# Mutating a minibinder against a DUF4232 domain-containing protein

The target is a DUF4232 domain-containing protein from Intrasporangiaceae.

Target sequence: MPFLRASTATVEGAAGSRYLTIRLTNGSSSSCHMVGYPGVSIVARDRRSQVGAAANRDTSARPVGVTLPPHGSTTFVLRVTQALNYPATTCQPVDAYGYRIYPPGSRTALLLADPDLTGCAKPAVRLMVVRPVGIPAL

Starting minibinder: NHYSDAELDAMFQRLQVELPKMSKAEAIRALERGIRILEANPKPDGDGNIETLKALLDMAKAR

The two are predicted to dock like this:
Amino acid sequence: MPFLRASTATVEGAAGSRYLTIRLTNGSSSSCHMVGYPGVSIVARDRRSQVGAAANRDTSARPVGVTLPPHGSTTFVLRVTQALNYPATTCQPVDAYGYRIYPPGSRTALLLADPDLTGCAKPAVRLMVVRPVGIPAL
Amino acid sequence: NHYSDAELDAMFQRLQVELPKMSKAEAIRALERGIRILEANPKPDGDGNIETLKALLDMAKAR
Repeated sequence: MPFLRASTATVEGAAGSRYLTIRLTNGSSSSCHMVGYPGVSIVARDRRSQVGAAANRDTSARPVGVTLPPHGSTTFVLRVTQALNYPATTCQPVDAYGYRIYPPGSRTALLLADPDLTGCAKPAVRLMVVRPVGIPAL
Repeated sequence: NHYSDAELDAMFQRLQVELPKMSKAEAIRALERGIRILEANPKPDGDGNIETLKALLDMAKAR
């Protein structure tokens, strides 16, 4: 099992959302392959409890296969709508630690801190959309 | 139908290598098989892999 790490490469704001470019780095001595979407959810300050709904997948981008040699990396884009765009009764805002990320095809989660993140406990509010790995930032 | 996490990772690693090389029909069959395998081997912590394969399947069908 390759050891992957997640980090934030860039953050851009636009129209009530933040667009994060998140980097997945292969810290193992073996190559790994992936195609498709990470599973992304928000976790509370306990670093464990999921807050609200996981990210939807952006199907407007065609997935591509990536091969990560040792120390190689790829990126994906996560759009995060600001929870404050919603009435508090609609969102039920919750302080968040950051993201729980499952790389495509992985059953092992990565954690990525985001000190500016507020989640919505109401699962009807879907704050996030994730793009496939290996697709350049918009 | 008992696969270890290591066996599942290896199966999905092969799928991920091969998927870009497949025809539309091959991709649909492989993704449907992958979904059935994940559904038969559930993980209590939702990892989103079933949802990821379903999104890829929908896109393969639409192409």

Every structure and binding effect described here is inferred by computation, and none has been measured.

1. What happens when the binder changes from N to D at position 41? In the starting design, our first reference, this helix 2 residue uses its backbone to hydrogen bond with the target's R107. Predicted affinity is about the same, so the reference stays. D41 keeps that bond and adds a salt bridge to R107, while binder E51 gains one to target R57. Exposed charge pairs compete with water, which may be why they add so little.

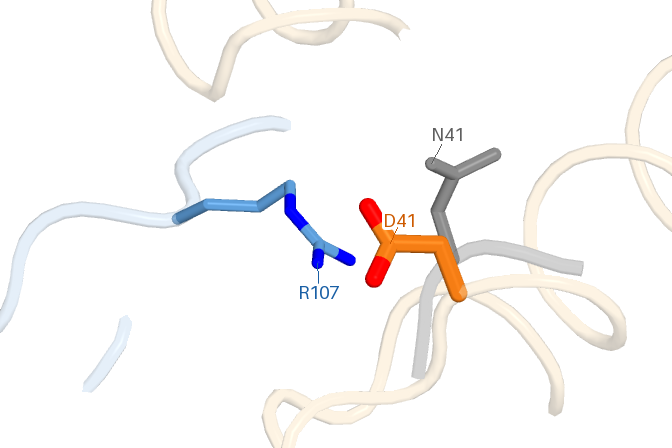
N to D at position 41 beside target R107, with the old side chain gray, the new one orange and target residues blue. The close-ups each come from a single predicted structure, whose polar contacts are dashed; only those that persist from model to model count as bonds in the text.

2. How does the binder respond to D to S at position 9 with A to R at position 55? D9, in helix 1, grazes the target's M1 and G105 to R107, and A55, in helix 3, grazes target Y37. The pair is expected to hurt. The mutant has no reliable modelled pose. Removing an acid and adding a long base may both be unwelcome on an arginine-rich surface, but their effects can't be separated.

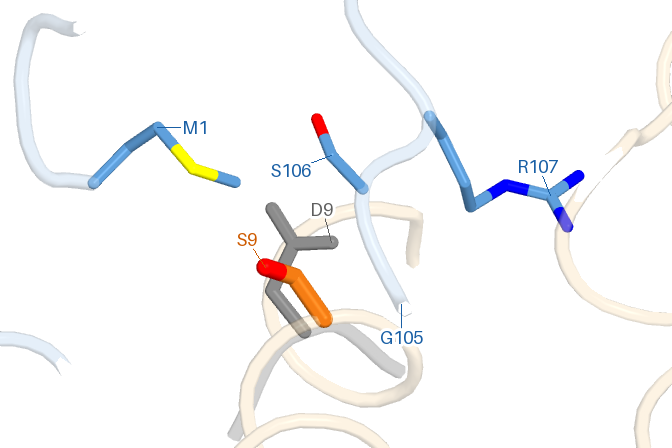
D to S at position 9, with target M1, G105, S106 and R107.

3. What about D to Q at position 5 and P to V at position 42? The binder's D5 lies against target R107 and forms a salt bridge with it, while P42, in the loop after helix 2, only brushes that arginine. Predicted affinity is lower, and the binder can't be placed with confidence. Glutamine gives up the charge pairing and valine may reshape the loop, so either could be responsible.

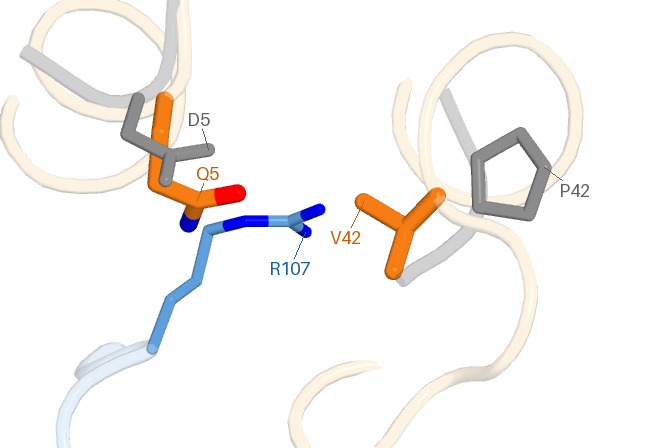
D to Q at position 5 and P to V at position 42, with target R107.

4. What does M to P at position 59 do? The binder's methionine, late in helix 3, rests against target R62. The predicted effect is negative, with no convincing arrangement of the complex. Proline has no backbone NH to donate to a helical hydrogen bond, so it probably disturbs the end of the helix.

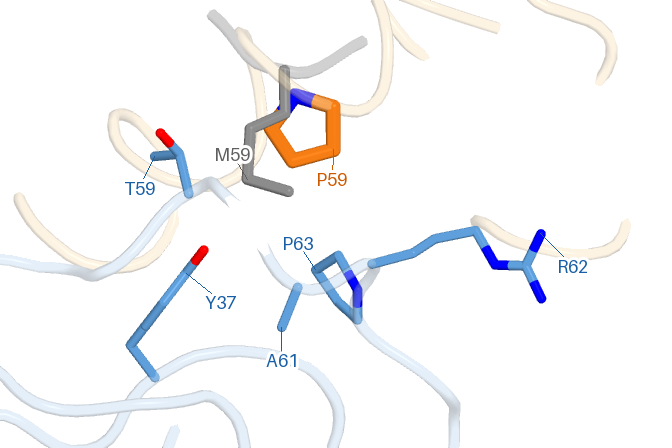
M to P at position 59, with target Y37, T59, A61, R62 and P63.

5. How do L to I at position 8 and M to E at position 59 fare together? The binder's L8, in helix 1, leans on target R107, and M59 on target R62. Predicted affinity hardly moves, and neither mutation is kept. I8 still meets R107, now joined by binder L38, while E59 only skims target R62 and P63. Close packing at position 59 thus looks dispensable, which supports a backbone explanation for the proline result.

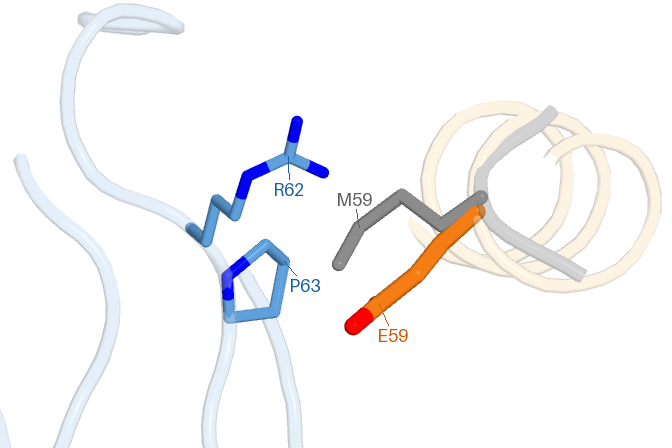
M to E at position 59, with target R62 and P63.

6. What follows from G to K at position 48 and R to Y at position 63? The binder's G48, at the start of helix 3, makes slight contact with target R57, and its terminal R63 has no lasting contact. Predicted affinity decreases, and no dependable pose emerges. The lysine is the likelier cause, since it brings bulk and positive charge near a target arginine, though this pair can't prove it.

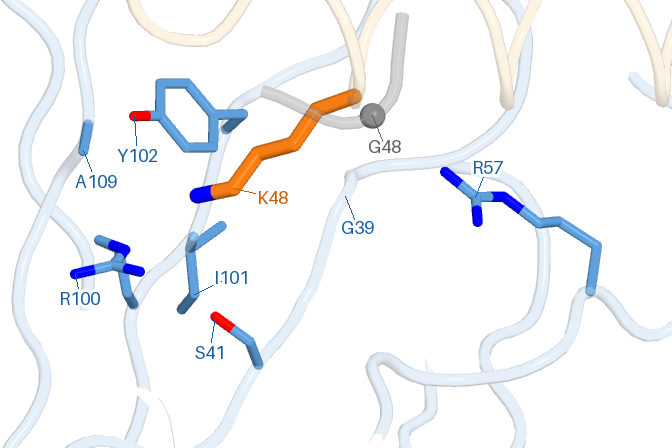
G to K at position 48, with target residues including G39, S41, R57, R100 and Y102.

7. Does it matter if the binder goes from D to E at position 45? This loop aspartate just reaches the target's Y102. The predicted effect is neutral, and the reference keeps D45. The longer glutamate lies against target Q50 and hydrogen bonds to it. Fixing a flexible side chain in place may cost about as much as the new contact returns.

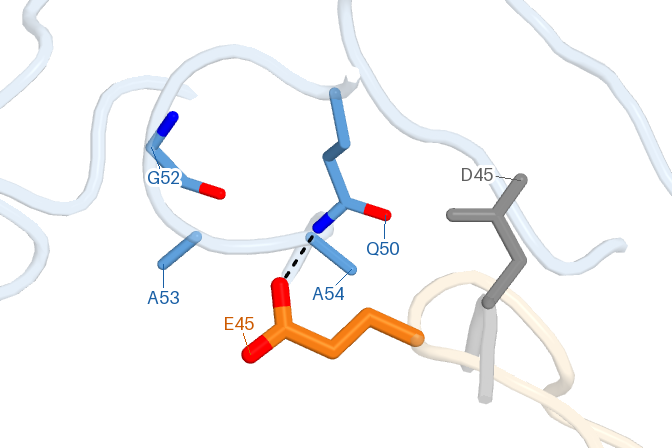
D to E at position 45, with target Q50, G52, A53 and A54.

8. What if D to Q at position 5 is paired with D to S at position 47? Both binder aspartates form salt bridges with target R107, and D47, in the loop, also sits against target Y102. Predicted affinity is lower, and the binder's position becomes uncertain. Stripping two counter-charges from one arginine is a plausible cause, although the share of each is unknown.

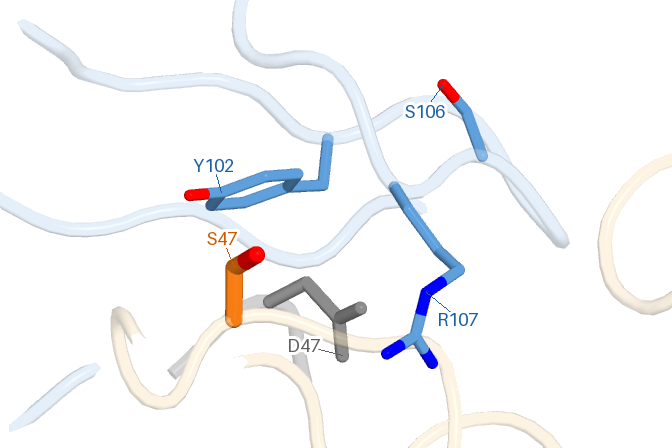
D to S at position 47, with target Y102, S106 and R107.

9. What comes of L to F at position 38? This binder leucine, in helix 2, makes only glancing contact with target R107. Predicted affinity increases sharply, and the mutant becomes the reference. F38 is just as marginal a contact. Binder Q16 moves a hydrogen bond from the backbone of target M34 to that of H33, while binder V17 leaves H33 and binder N49 loses its bond to target S106. These changes don't explain the gain; perhaps the ring packs the binder's own helices better.

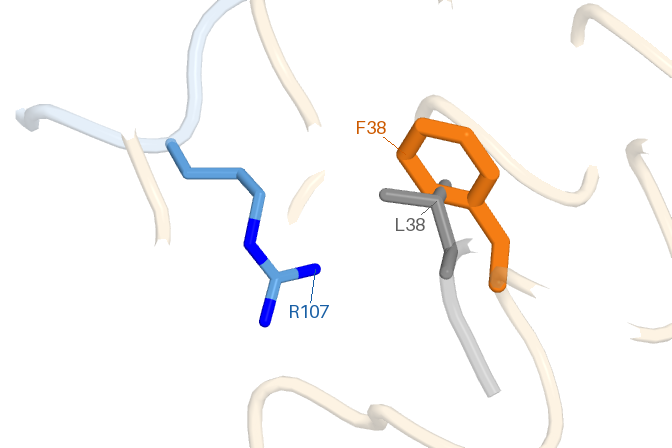
L to F at position 38, with target R107.

10. With F38 in place, what is the effect of L to W at position 8? The binder's leucine lies along target R107. This mutation is expected to hurt badly. W8 still contacts R107, as F38 now does, and binder D9 and E51 gain polar contacts with target S106 and R57, respectively. Binder Q16, however, loses its bond to the H33 backbone. The contacts give no clear reason, but tryptophan may be too large for a site that accepted isoleucine.

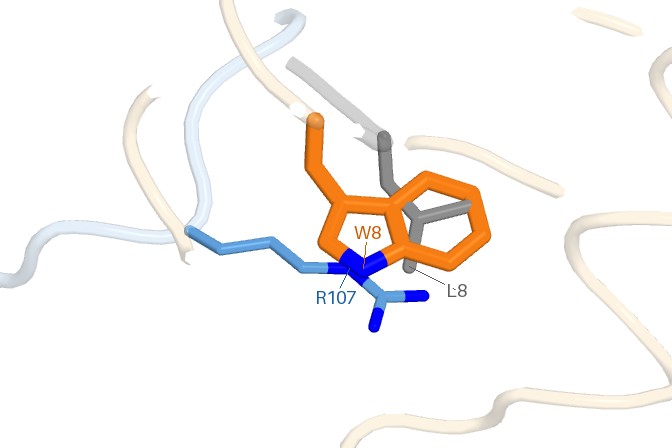
L to W at position 8, with target R107.

11. How does F to V at position 38 work out alongside E to D at position 51? The binder's F38 skims target R107, and E51, in helix 3, rests on target R57. Predicted affinity decreases. V38 has no consistent target contact and binder Q16 again loses its bond to H33, although D51 reaches target Y37 and forms a salt bridge with R57. Given trial 9, losing the phenylalanine is a reasonable suspect, but the two mutations aren't separated.

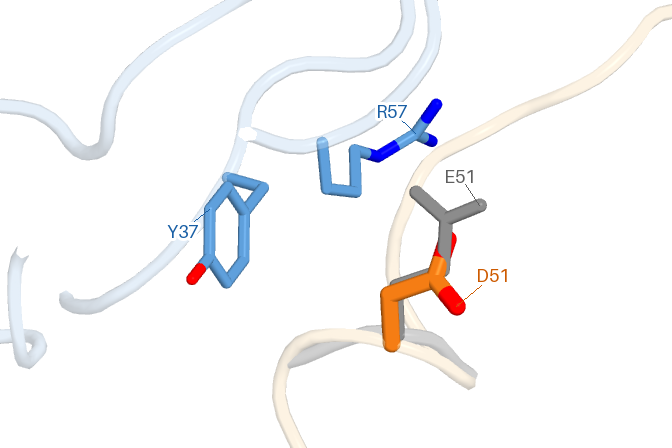
E to D at position 51, with target Y37 and R57.

12. What does E to M at position 51 do to this reference? The binder's glutamate lies against target R57. The predicted effect is strongly negative, and the complex has no trustworthy pose. Methionine removes a negative charge beside an arginine, which might matter in this design, but without a pose the cause stays open.

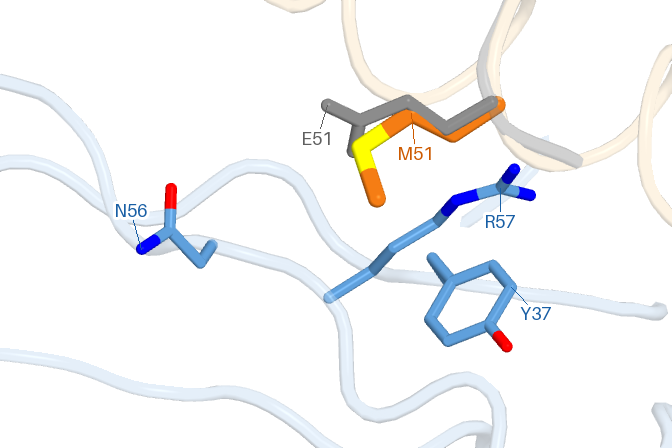
E to M at position 51, with target Y37, N56 and R57.

13. What about D to I at position 47 together with M to V at position 59? The binder's D47 contacts target Y102 and pairs with R107, while M59 meets target R62. Predicted affinity is much lower, with no settled placement for the binder. Isoleucine can't form the salt bridge, and valine is a poor helix former. Both mutants lacking D47 lose ground, though each carries a second mutation.

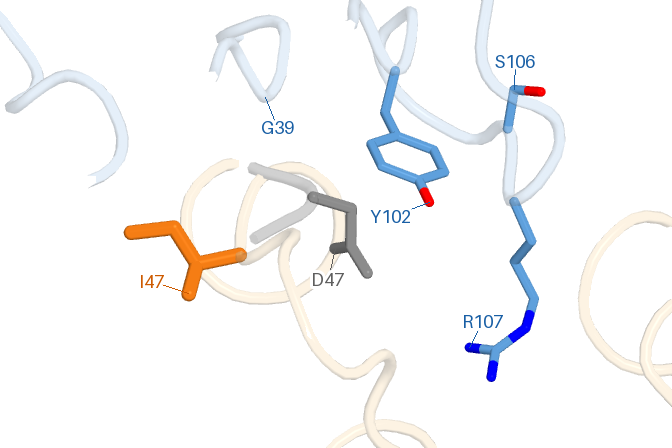
D to I at position 47, with target G39, Y102, S106 and R107.

14. What happens when N to D at position 41 is combined with P to A at position 42? The binder's N41 backbone hydrogen bonds to target R107, which P42 touches lightly. The pair is expected to help, and both mutations join F38 in the reference. D41 retains the backbone bond, with no salt bridge this time, and A42 makes no regular contact. Alanine may let the loop settle differently. D41 alone was neutral in the starting design, but A42 is never tested alone, so the credit belongs to the pair.

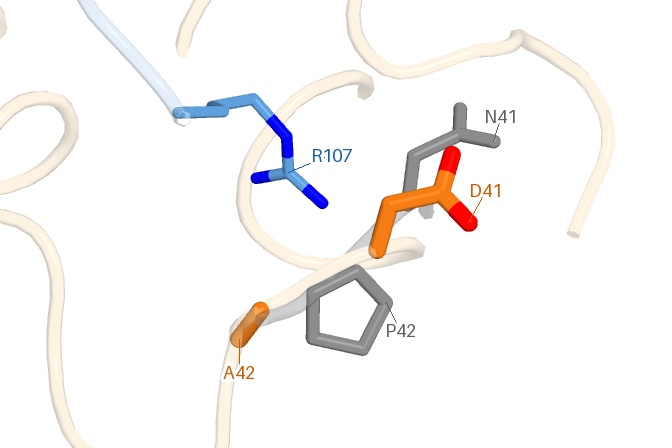
N to D at position 41 and P to A at position 42, with target R107.

15. How does the binder take D to A at position 45 and A to F at position 55? In the current reference, its D45 lies against target R100 and Y102, forms a salt bridge with the first and a hydrogen bond with the second, and bonds to target Q50 through its backbone. Binder A55 sits against target P63. Predicted affinity falls steeply, and the pose shifts. A45 loses its hold on the target, F55 meets target H33, V35 and G65, and binder F12 and Q16 come off V35. The lost polar network, the bulky ring or both could be displacing the binder.

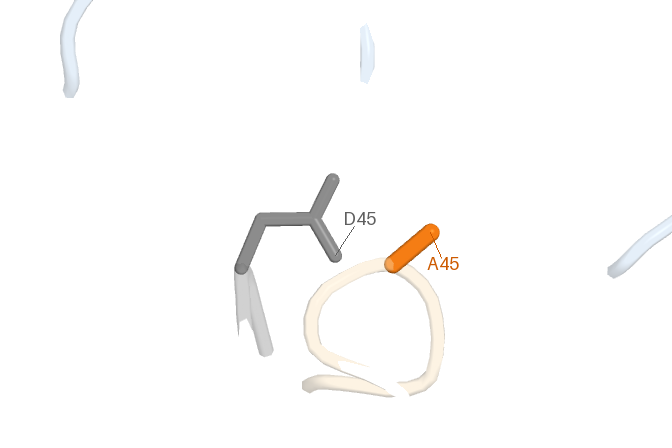
D to A at position 45.

16. What is the result of T to L at position 52? This binder threonine, in helix 3, fits against target G36 and hydrogen bonds to the backbone of Y37. The mutation is expected to hurt severely, and no credible pose is found. Leucine has no hydroxyl and is larger, so it likely both breaks the bond and crowds the target's loop.

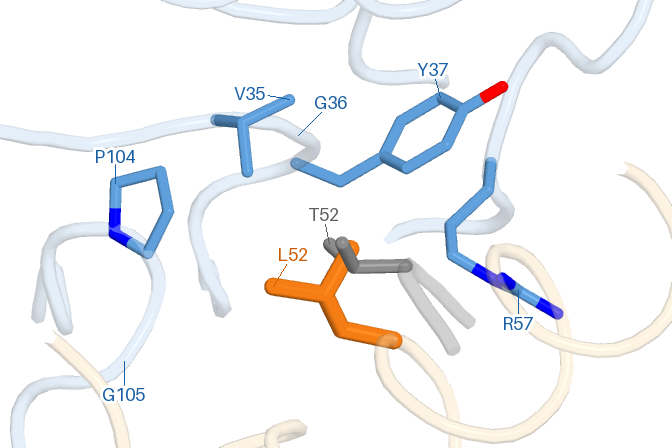
T to L at position 52, with target V35, G36, Y37, R57, P104 and G105.

17. What about G to F at position 48? The binder's glycine now lightly touches target Y37, P38 and G39. Predicted affinity is far lower, and the model can't position the binder reliably. Phenylalanine here and lysine in trial 6 share large size, which suggests that this end of helix 3 passes too close to the target for a big side chain.

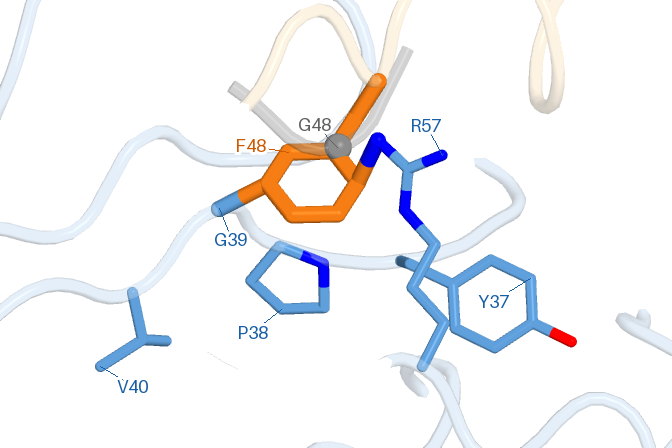
G to F at position 48, with target Y37, P38, G39, V40 and R57.

18. How does L to Q at position 8 compare? The binder's leucine again lies against target R107. The predicted effect is negative and large. Q8 keeps the contact and even adds a hydrogen bond to R107, so the contacts alone don't account for the loss. With isoleucine tolerated and tryptophan disfavored, the site seems to need a medium-sized nonpolar residue, possibly to support the binder's fold as well.

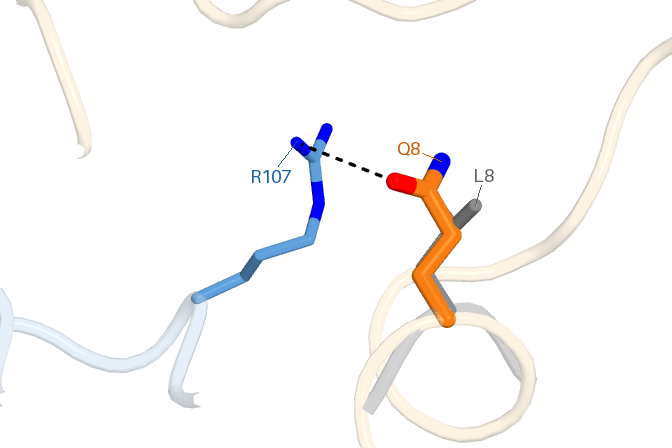
L to Q at position 8, with target R107.

19. What does E to M at position 51 do with D41 and A42 present? The binder's E51 still rests on target R57. Predicted affinity is higher, and the mutant becomes the reference. M51 spreads across target Y37, N56 and R57, binder D58 gains a salt bridge to R57, and binder D47 slips off target Y102. Methionine probably offers better nonpolar packing while D58 supplies a counter-charge. The same mutation was predicted to hurt greatly in trial 12, so its value appears to depend on the changes at positions 41 and 42.

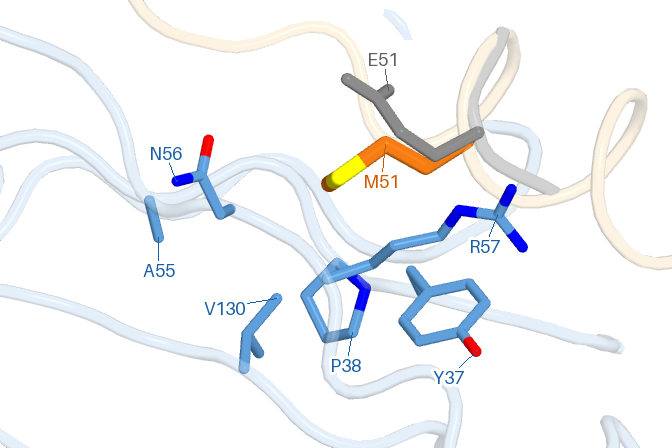
E to M at position 51, with target Y37, P38, A55, N56, R57 and V130.

The best design overall is this last mutant, carrying F38, D41, A42 and M51. Its predicted affinity is much higher than that of the starting design, and its interface is modelled with confidence.

Final minibinder: NHYSDAELDAMFQRLQVELPKMSKAEAIRALERGIRIFEADAKPDGDGNIMTLKALLDMAKAR

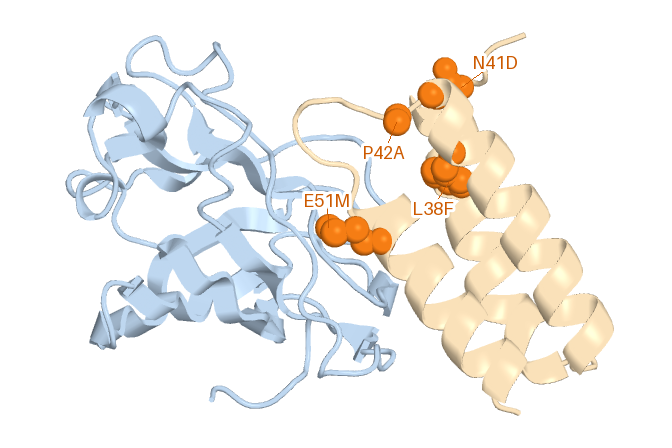
The final complex, with the target pale blue, the binder pale orange and the side chains that differ from the start as orange spheres.

The predictions favor a binder that meets this target's arginines with acids: D5 and D47 at R107, D45 at R100 and Y102, and D58 at R57. Support for the first three comes from paired mutations, and D58 is never varied. Target R107 also takes a hydrogen bond from the binder's backbone at position 41 and packs against position 8, where leucine or isoleucine suits it.

Along target H33 to G39, the models favor a close fit, with binder F12, Q13 and Q16 on helix 1, glycine at position 48 and a small hydrogen-bonding threonine at 52. They also favor phenylalanine at binder position 38 despite its slight contact, and methionine at 51, though only once D41 and A42 are present.

The changes they disfavor in the binder are bulk at positions 48 and 52 and possibly 55, tryptophan or glutamine at 8, proline at 59, and removal of the acids around target R100 and R107. An extra hydrogen bond or salt bridge does not by itself mean higher predicted affinity.